Binder mutations against a MarR family regulator

The target is a MarR family DNA-binding transcriptional regulator from Streptomycetaceae.

Target sequence: MAVDEPMAEVTESDPLDRLGFLLARNGAIANSRVHHAFETCGLAARQGTTLMLLGKSGFMSQQALAAALSVDPSVMVAILNDLESARLVERRRDPSDRRRHIVAITEAGRRQLAKAQEAVAEVEQGLFADLTPDEVAALRGLLARVRTSPSDEVCAE

Starting binder: SEEYKRILKEIKWLEKNFVQDKDFLKYFITGSAESVEEKDKKRLSKLINAFDNGEITPKQVYQELKELFEELIKKDEQ

Predicted structure:
């Protein structure tokens, strides 16, 4: 039992115990498991993420999707071509601005998204299996406050 | 030492989870290098450079890391 170990000494003397490393390490493992879950559903990682994003709103612009995935427009077009070929999405003109295109999830896309969501939920259950529901809720609250969001920039006033 | 055994356990765990992100693996290798003697740091530096240059794959990185830390553990036990 390591009850008497000082947390500060363990953190300072072991780079693998730094909070920054623990965040990076756990994120890398979680991301890999989510990508594997998408693969069991026949989806490449970025295809799965695209469907997850579209599931929230039903549609998004190509520019918004590219920004959310942090990919160049040409990469986004390639992802959308693959999804459209599989009939999981379709491209339409924006009803509010016919000069723009939006990407909409199809019924087949929604069925595939449901399978992917179930697989991702199983990944999350496994990741947090040793935490109580209250601990998971607290962790979510703390992570939401970590200063990595683009919206964390202070507005000039 | 116990630190080398902990690092080897982590290498195997990351491999089992198919962690292949280049930036993360470089970060892990750099952190692991703080625990080893200078001659072994040079071996790890060469490994990082080869990986960064695309000369070796993530699979080869894991193999090299496992071999190094297995050697270090055996040396400490002698």
């Amino acid at each position: 039992m390591a009850v008497d170990e000082p947390m500060a000494e363990v953190t300072e003397s072991d780079p693998l115990d730094r909070l920054g490393f623990l965040l990076a390490r756990n994120g890398a493992i979680a991301n890999s498991r989510v990508h594997h879950a998408f693969e069991t559903c026949g989806l490449a990682a970025r295809q799965g993420t695209t469907l997850m994003l579209l599931g929230k709103s039903g549609f998004m612009s190509q520019q918004a999707l590219a920004a959310a995935l942090s990919v160049d427009p040409s990469v986004m077009v390639a992802i959308l071509n693959d999804l459209e070929s599989a009939r999981l999405v379709e491209r339409r003109r924006d009803p509010s601005d016919r000069r723009r295109h939006i990407v909409a999830i199809t019924e087949a896309g929604r069925r595939q998204l449901a399978k992917a969501q179930e697989a991702v939920a199983e990944v999350e259950q496994g990741l947090f299996a040793d935490l109580t529901p209250d601990e998971v809720a607290a962790l979510r609250g703390l992570l939401a406050r970590v200063r990595t969001s683009p919206s964390d920039e202070v507005c000039a006033e | 030492s116990e630190e080398y055994k902990r690092i080897l356990k982590e290498i195997k765990w990351l491999e089992k989870n198919f962690v292949q992100d280049k930036d993360f693996l470089k970060y892990f290798i750099t952190g692991s290098a703080e625990s080893v003697e200078e001659k072994d740091k040079k071996r790890l530096s060469k490994l990082i450079n080869a990986f960064d240059n695309g000369e070796i794959t993530p699979k080869q990185v894991y193999q090299e890391l496992k071999e190094l830390f297995e050697e270090l553990i055996k040396k400490d036990e002698q």

Every structure and every verdict on binding here comes from prediction, with nothing measured at the bench.

The first mutant, F24M, scores below the starting design. F24, on the binder's second helix, nestles among target F21, A24, R25 and A28. Methionine is also hydrophobic, but it is flexible and lacks a flat ring, so it probably fills that space less well. The model cannot place this mutant reliably, which leaves its contacts unknown. The starting design remains the current lead.

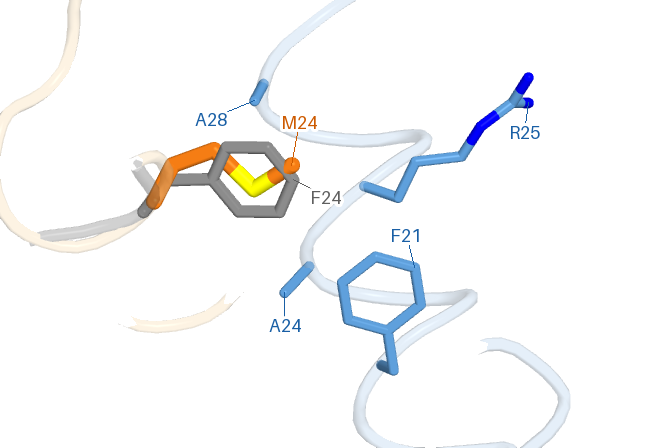
F24M laid onto the earlier design's pose, with the old side chain in gray, the new one in orange and target F21, A24, R25 and A28 in blue. Dashes in these pictures mark polar contacts in a single prediction; the description keeps to bonds found in a majority of the models.

F28E is predicted to be harmful. One turn along the same helix, binder F28 rests against target L16 and F21. The mutant has no dependable bound structure, but the likely trouble is that a carboxylate must shed water to approach these nonpolar side chains and gets little in return.

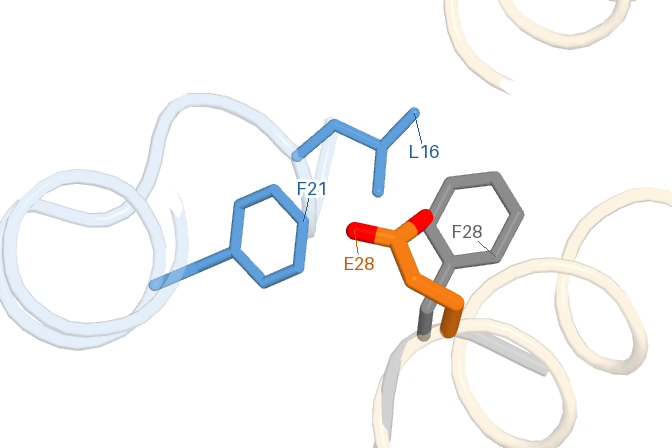
F28E laid onto the earlier design's pose, beside target L16 and F21.

With Y27F, the binder is less likely to bind, by the model. Binder Y27, also on the second helix, lies against target F21 and A24. Phenylalanine keeps the ring and removes only the hydroxyl, yet the placement of the binder becomes uncertain. The original contacts do not explain why that hydroxyl should matter.

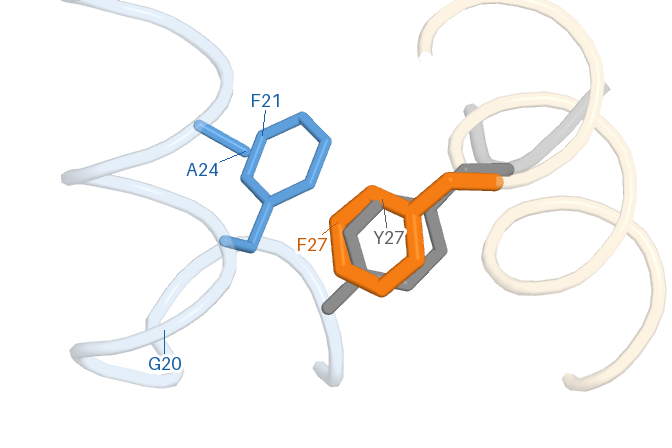
Y27F with target G20, F21 and A24.

Y27E scores below the current lead. This mutation takes away the ring that covers target F21 and A24 and offers a negative charge in its place. That is probably a poor match for a hydrophobic surface, though there is no trustworthy model of the complex to check.

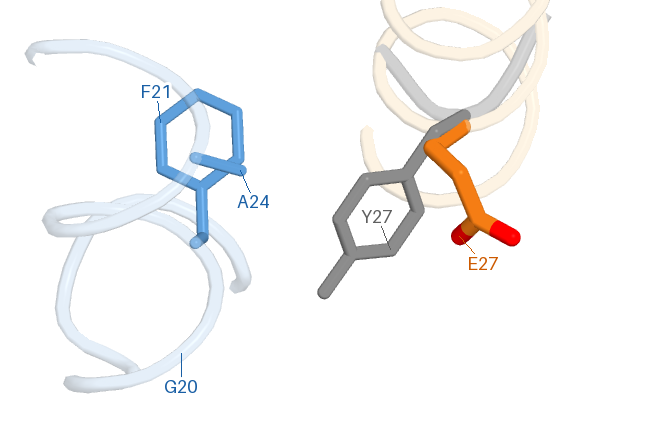
Y27E near target G20, F21 and A24.

Predicted affinity is lower for N17W. Binder N17, at the end of the first helix, touches target I29, makes a backbone hydrogen bond with target S32 and hydrogen bonds to target R33. Tryptophan is much bulkier and has no side-chain oxygen to offer the arginine. Either could be responsible, since the model settles on no clear binding mode.

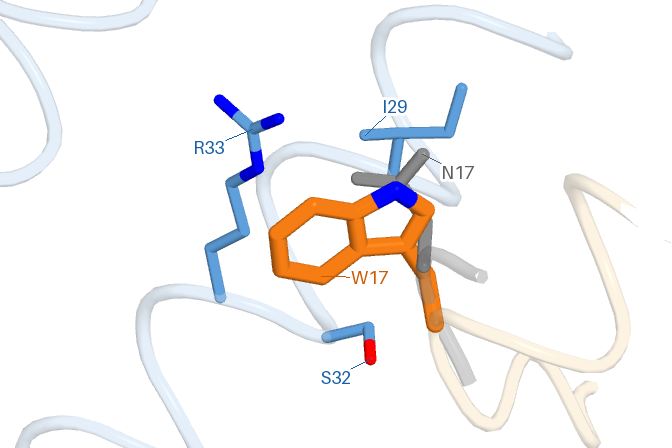
N17W alongside target I29, S32 and R33.

N17E is predicted to be helpful, and the mutant becomes the current lead. Glutamate keeps the contact with target I29 and the backbone hydrogen bond with S32, while the hydrogen bond to target R33 becomes a salt bridge. The gain plausibly comes from giving the arginine an oppositely charged partner without disturbing the neighboring contacts.

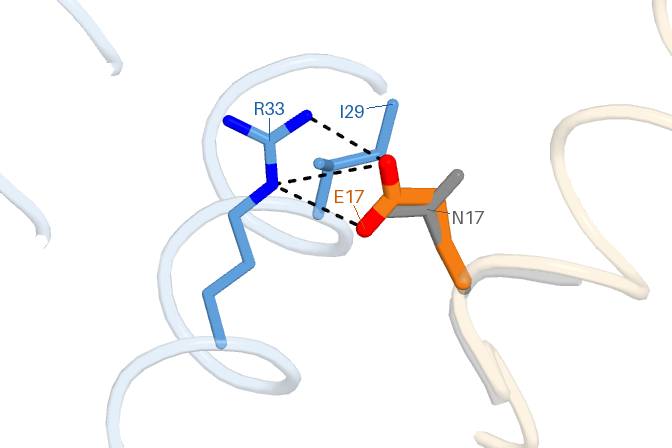
N17E with target I29 and R33.

F18G scores above the current lead and is carried forward together with N17E. Binder position 18 is in the loop after the first helix, and it makes a backbone hydrogen bond with target S32 as either phenylalanine or glycine. The contacts therefore do not account for the gain. One possibility is that glycine, which can adopt backbone angles that strain other residues, makes the turn out of the helix easier.

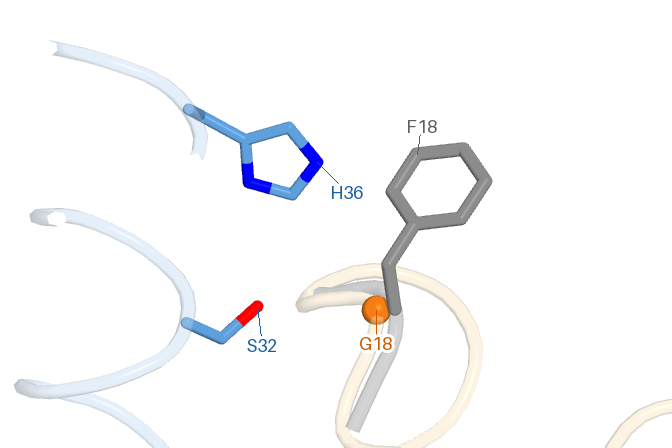
F18G near target S32 and H36.

Predicted affinity is far lower with E10K. On the binder's first helix, E10 lies along target R25 and forms a salt bridge with it. Lysine loses both interactions and only grazes target L16. Elsewhere, binder R6 loses its salt bridge to target D17, while binder W13 picks up a contact with target I29. Reversing the charge near R25 probably turns attraction into repulsion, and the other changes suggest that the disturbance spreads along the helix.

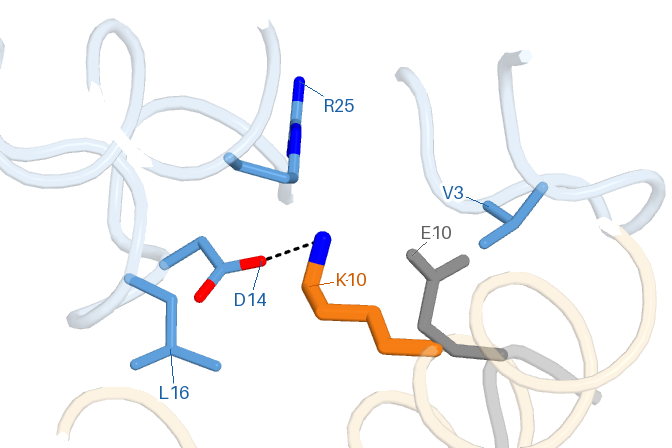
E10K with target V3, D14, L16 and R25.

E17A scores far below the current lead. Alanine still touches target I29 and keeps the backbone hydrogen bond with S32, but the salt bridge to target R33 is gone. Since the other contacts survive, the large drop points to that charge pair as the main contribution of the glutamate side chain.

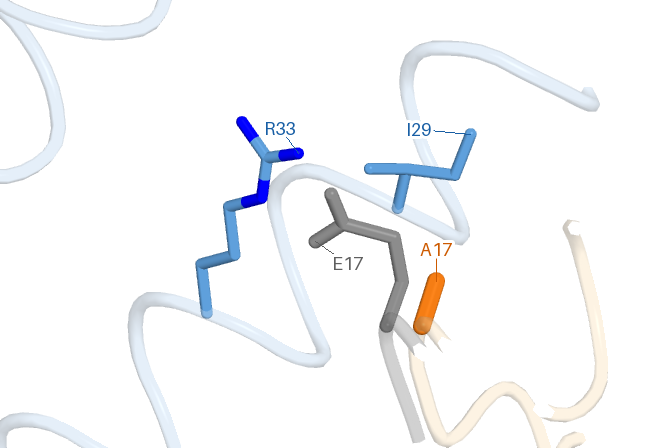
E17A beside target I29 and R33.

Y27F, now made on top of N17E + F18G, is predicted to be harmful. This time the complex can be inspected, and the phenylalanine sits against target F21 and A24 just as the tyrosine does. The model thus prefers the hydroxyl in both backgrounds, although no lost contact shows why.

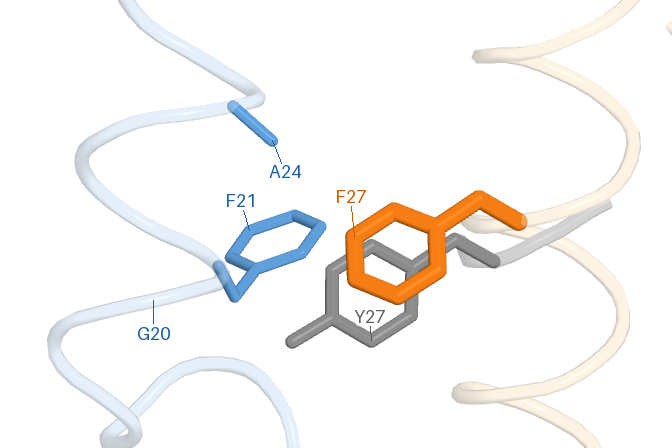
Y27F shown against target G20, F21 and A24.

The reversion E17N is less likely to bind than the current lead, by the model. The contacts with target I29 and S32 remain, and the salt bridge to target R33 goes back to being a hydrogen bond. The penalty is smaller than for alanine, which suggests that this arginine is best served by a charged partner, with a neutral hydrogen bond still better than nothing.

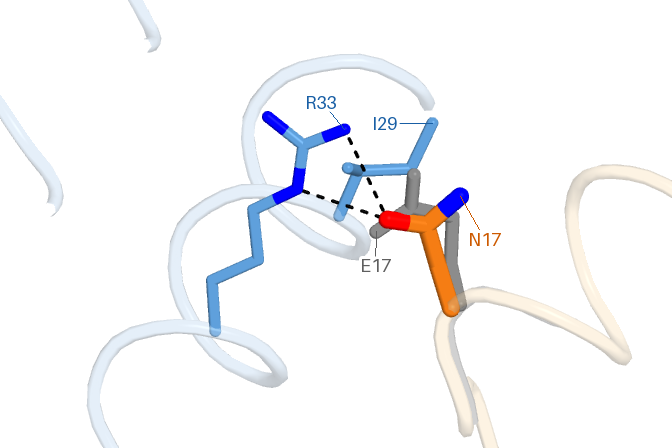
E17N next to target I29 and R33.

F28I lowers predicted affinity. Binder F28 spans target L16 and F21, whereas isoleucine meets only F21. The shorter, branched side chain is still hydrophobic, so in this background the loss looks like a matter of reach and shape.

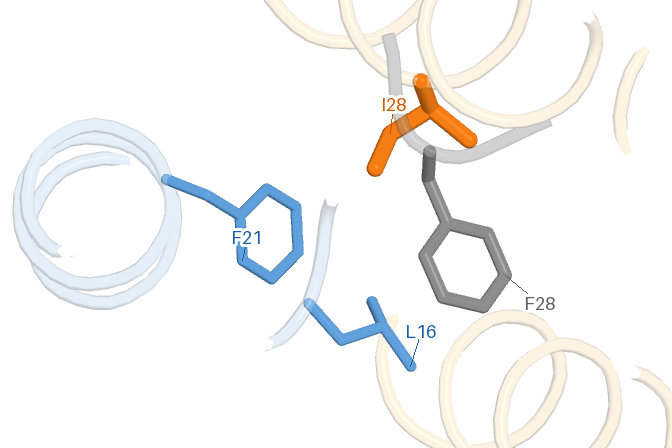
F28I with target L16 and F21.

F24Y is predicted to be very harmful. It adds just a hydroxyl to the binder ring seated among target F21, A24, R25 and A28, yet the model no longer finds a convincing bound arrangement. The site may have no room for the oxygen, or no partner for it once it is buried. Together with F24M, this suggests a close fit to phenylalanine in particular.

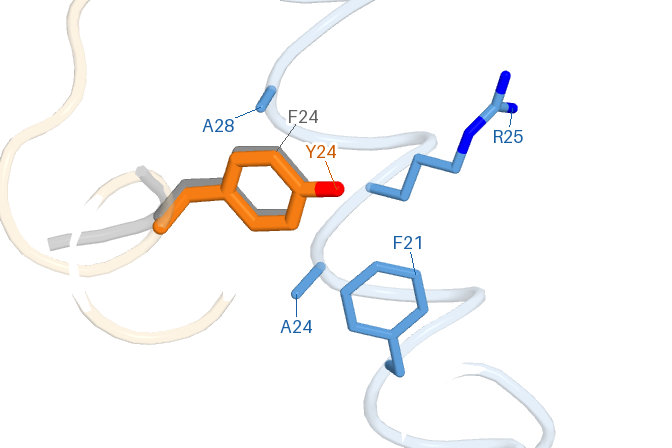
F24Y among target F21, A24, R25 and A28.

G18H scores below the current lead. The binder loop keeps its backbone hydrogen bond with target S32, but farther away binder R6 loses its salt bridge to target D17. A side chain in this turn may shift the first helix a little. Glycine outscores both histidine and phenylalanine here, which fits a need for backbone freedom or small size.

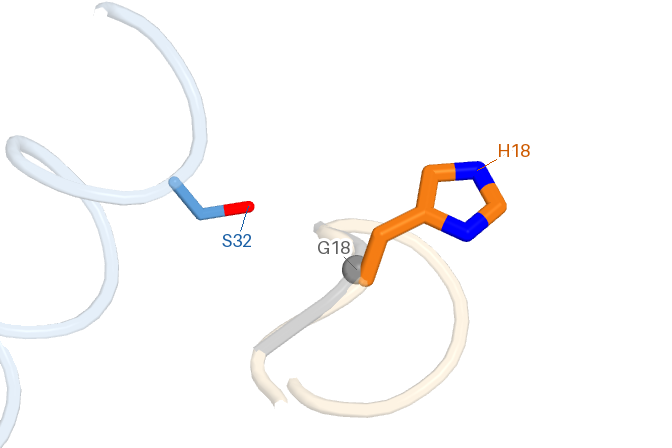
G18H near target S32, with the old binder laid onto the new pose.

K16V makes binding less likely, by the model. Binder position 16, on the first helix, has no consistent contact with the target as either residue, so the interface offers no explanation. Valine favors helices less than lysine does, and the cost may lie within the binder's own fold.

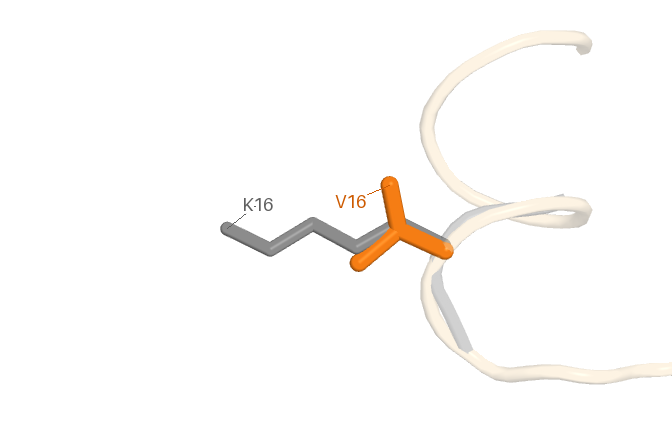
K16V with the old binder laid onto the new pose and no target residue close enough to be drawn.

Predicted affinity is higher with G31V, so the current lead becomes N17E + F18G + G31V. On the binder's second helix, G31 only brushes target P15 and L16, while valine makes proper contact with target P15 and F21. It probably fills a space that glycine leaves open, extending the hydrophobic face formed by binder F24, Y27 and F28. Replacing a helical glycine may also steady the helix.

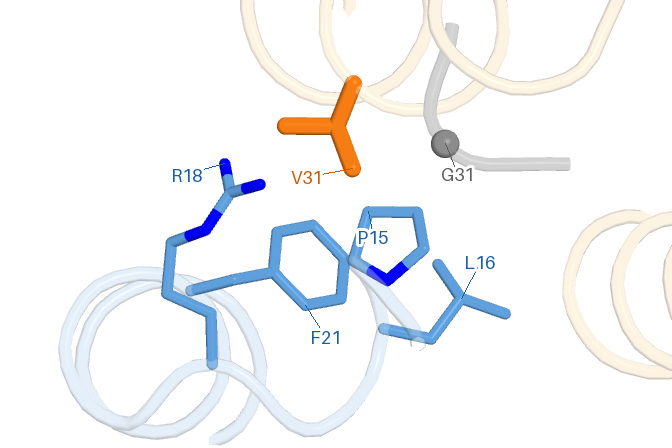
G31V with target P15, L16, R18 and F21.

F28V is predicted to be harmless, scoring about level with the current lead, and is not carried forward. With V31 present, binder F28 rests only on target F21. Valine at 28 hardly reaches that ring, and binder E10 gains a contact with target L16. The contrast with F28I may arise because V31 now shares the job of covering F21. However, the two mutants differ in both side chain and background, so that remains an inference.

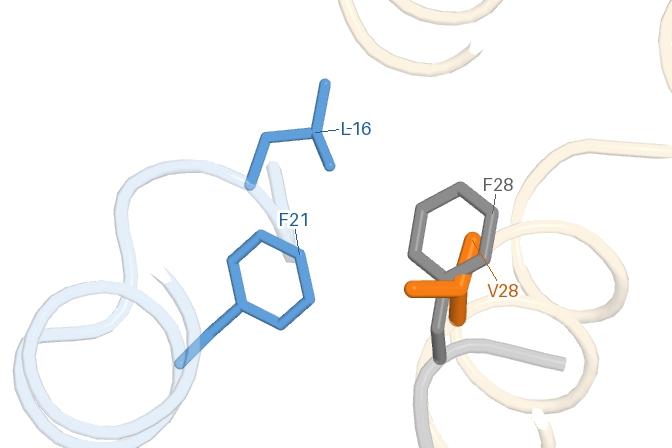
F28V beside target L16 and F21.

V19L scores below the current lead. From the binder's loop, V19 fits against target A28 and I29, and leucine retains only A28. Binder L14 and E17 also lose touch with target I29, and E17 loses its backbone hydrogen bond with target S32. The longer side chain seems to prop this end of the binder away from the target helix.

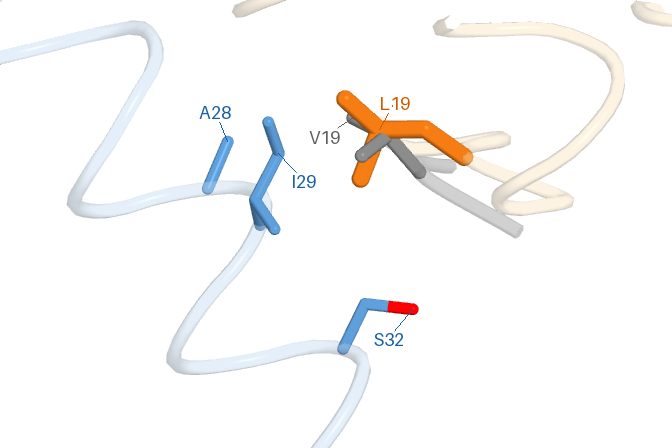
V19L near target A28, I29 and S32.

With E17D, predicted affinity is lower. Aspartate keeps the salt bridge to target R33 and the backbone hydrogen bond with S32, but it now leans on R33 and no longer touches target I29. The charge is the same, so the extra methylene of glutamate probably matters because it lets the side chain cover I29 while reaching the arginine.

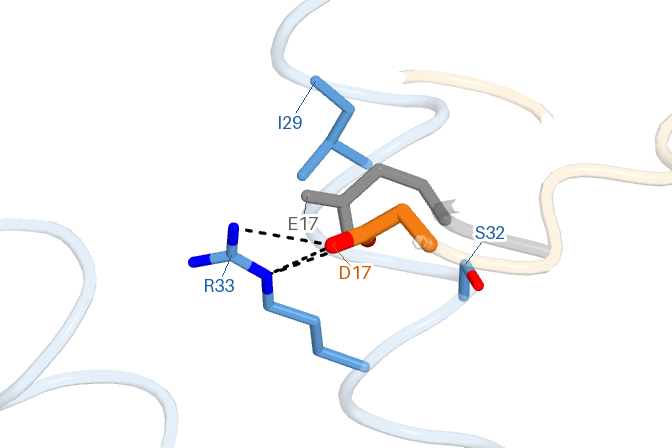
E17D with target I29, S32 and R33.

The best design overall is N17E + F18G + G31V, which scores far above the starting binder and has a confidently predicted interface.

Final binder: SEEYKRILKEIKWLEKEGVQDKDFLKYFITVSAESVEEKDKKRLSKLINAFDNGEITPKQVYQELKELFEELIKKDEQ

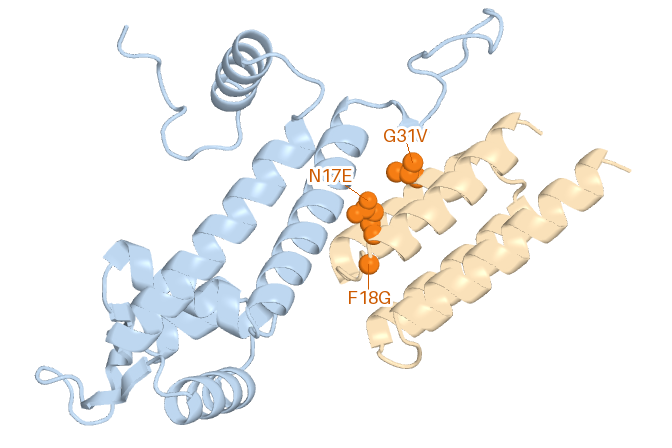
The whole final complex, with the target in pale blue, the binder in pale orange and the side chains that differ from the start as orange spheres.

For this target, the predictions favor a closely fitted hydrophobic face with complementary charges around it. On the binder's second helix, that means phenylalanine at 24, tyrosine at 27 and valine at 31, all gathered around target F21. Binder position 28 adds to this face, and accepts valine as well as phenylalanine when V31 is present. In the loop, the model prefers glycine at 18, which keeps the backbone hydrogen bond with target S32, and a compact valine at 19 against target A28 and I29.

On the binder's first helix, the predictions favor glutamate at 10 for target R25 and glutamate at 17 for target R33 and I29. The final model also pairs binder R6 with target D14 and D17, binder E34 with target R18, and binder L14 with target I29, though no mutant tests those binder positions directly.

The changes to avoid most, by the model, are a positive charge at binder position 10, a side chain at 17 that leaves target R33 without a partner, and a hydroxyl on the ring at 24. It also disfavors glutamate at 27 or 28, bulky rings at 17 or 18, and valine at 16. Even mutations that look conservative, such as Y27F, V19L and E17D, lower predicted affinity, so side-chain length and shape deserve as much attention here as charge and hydrophobicity.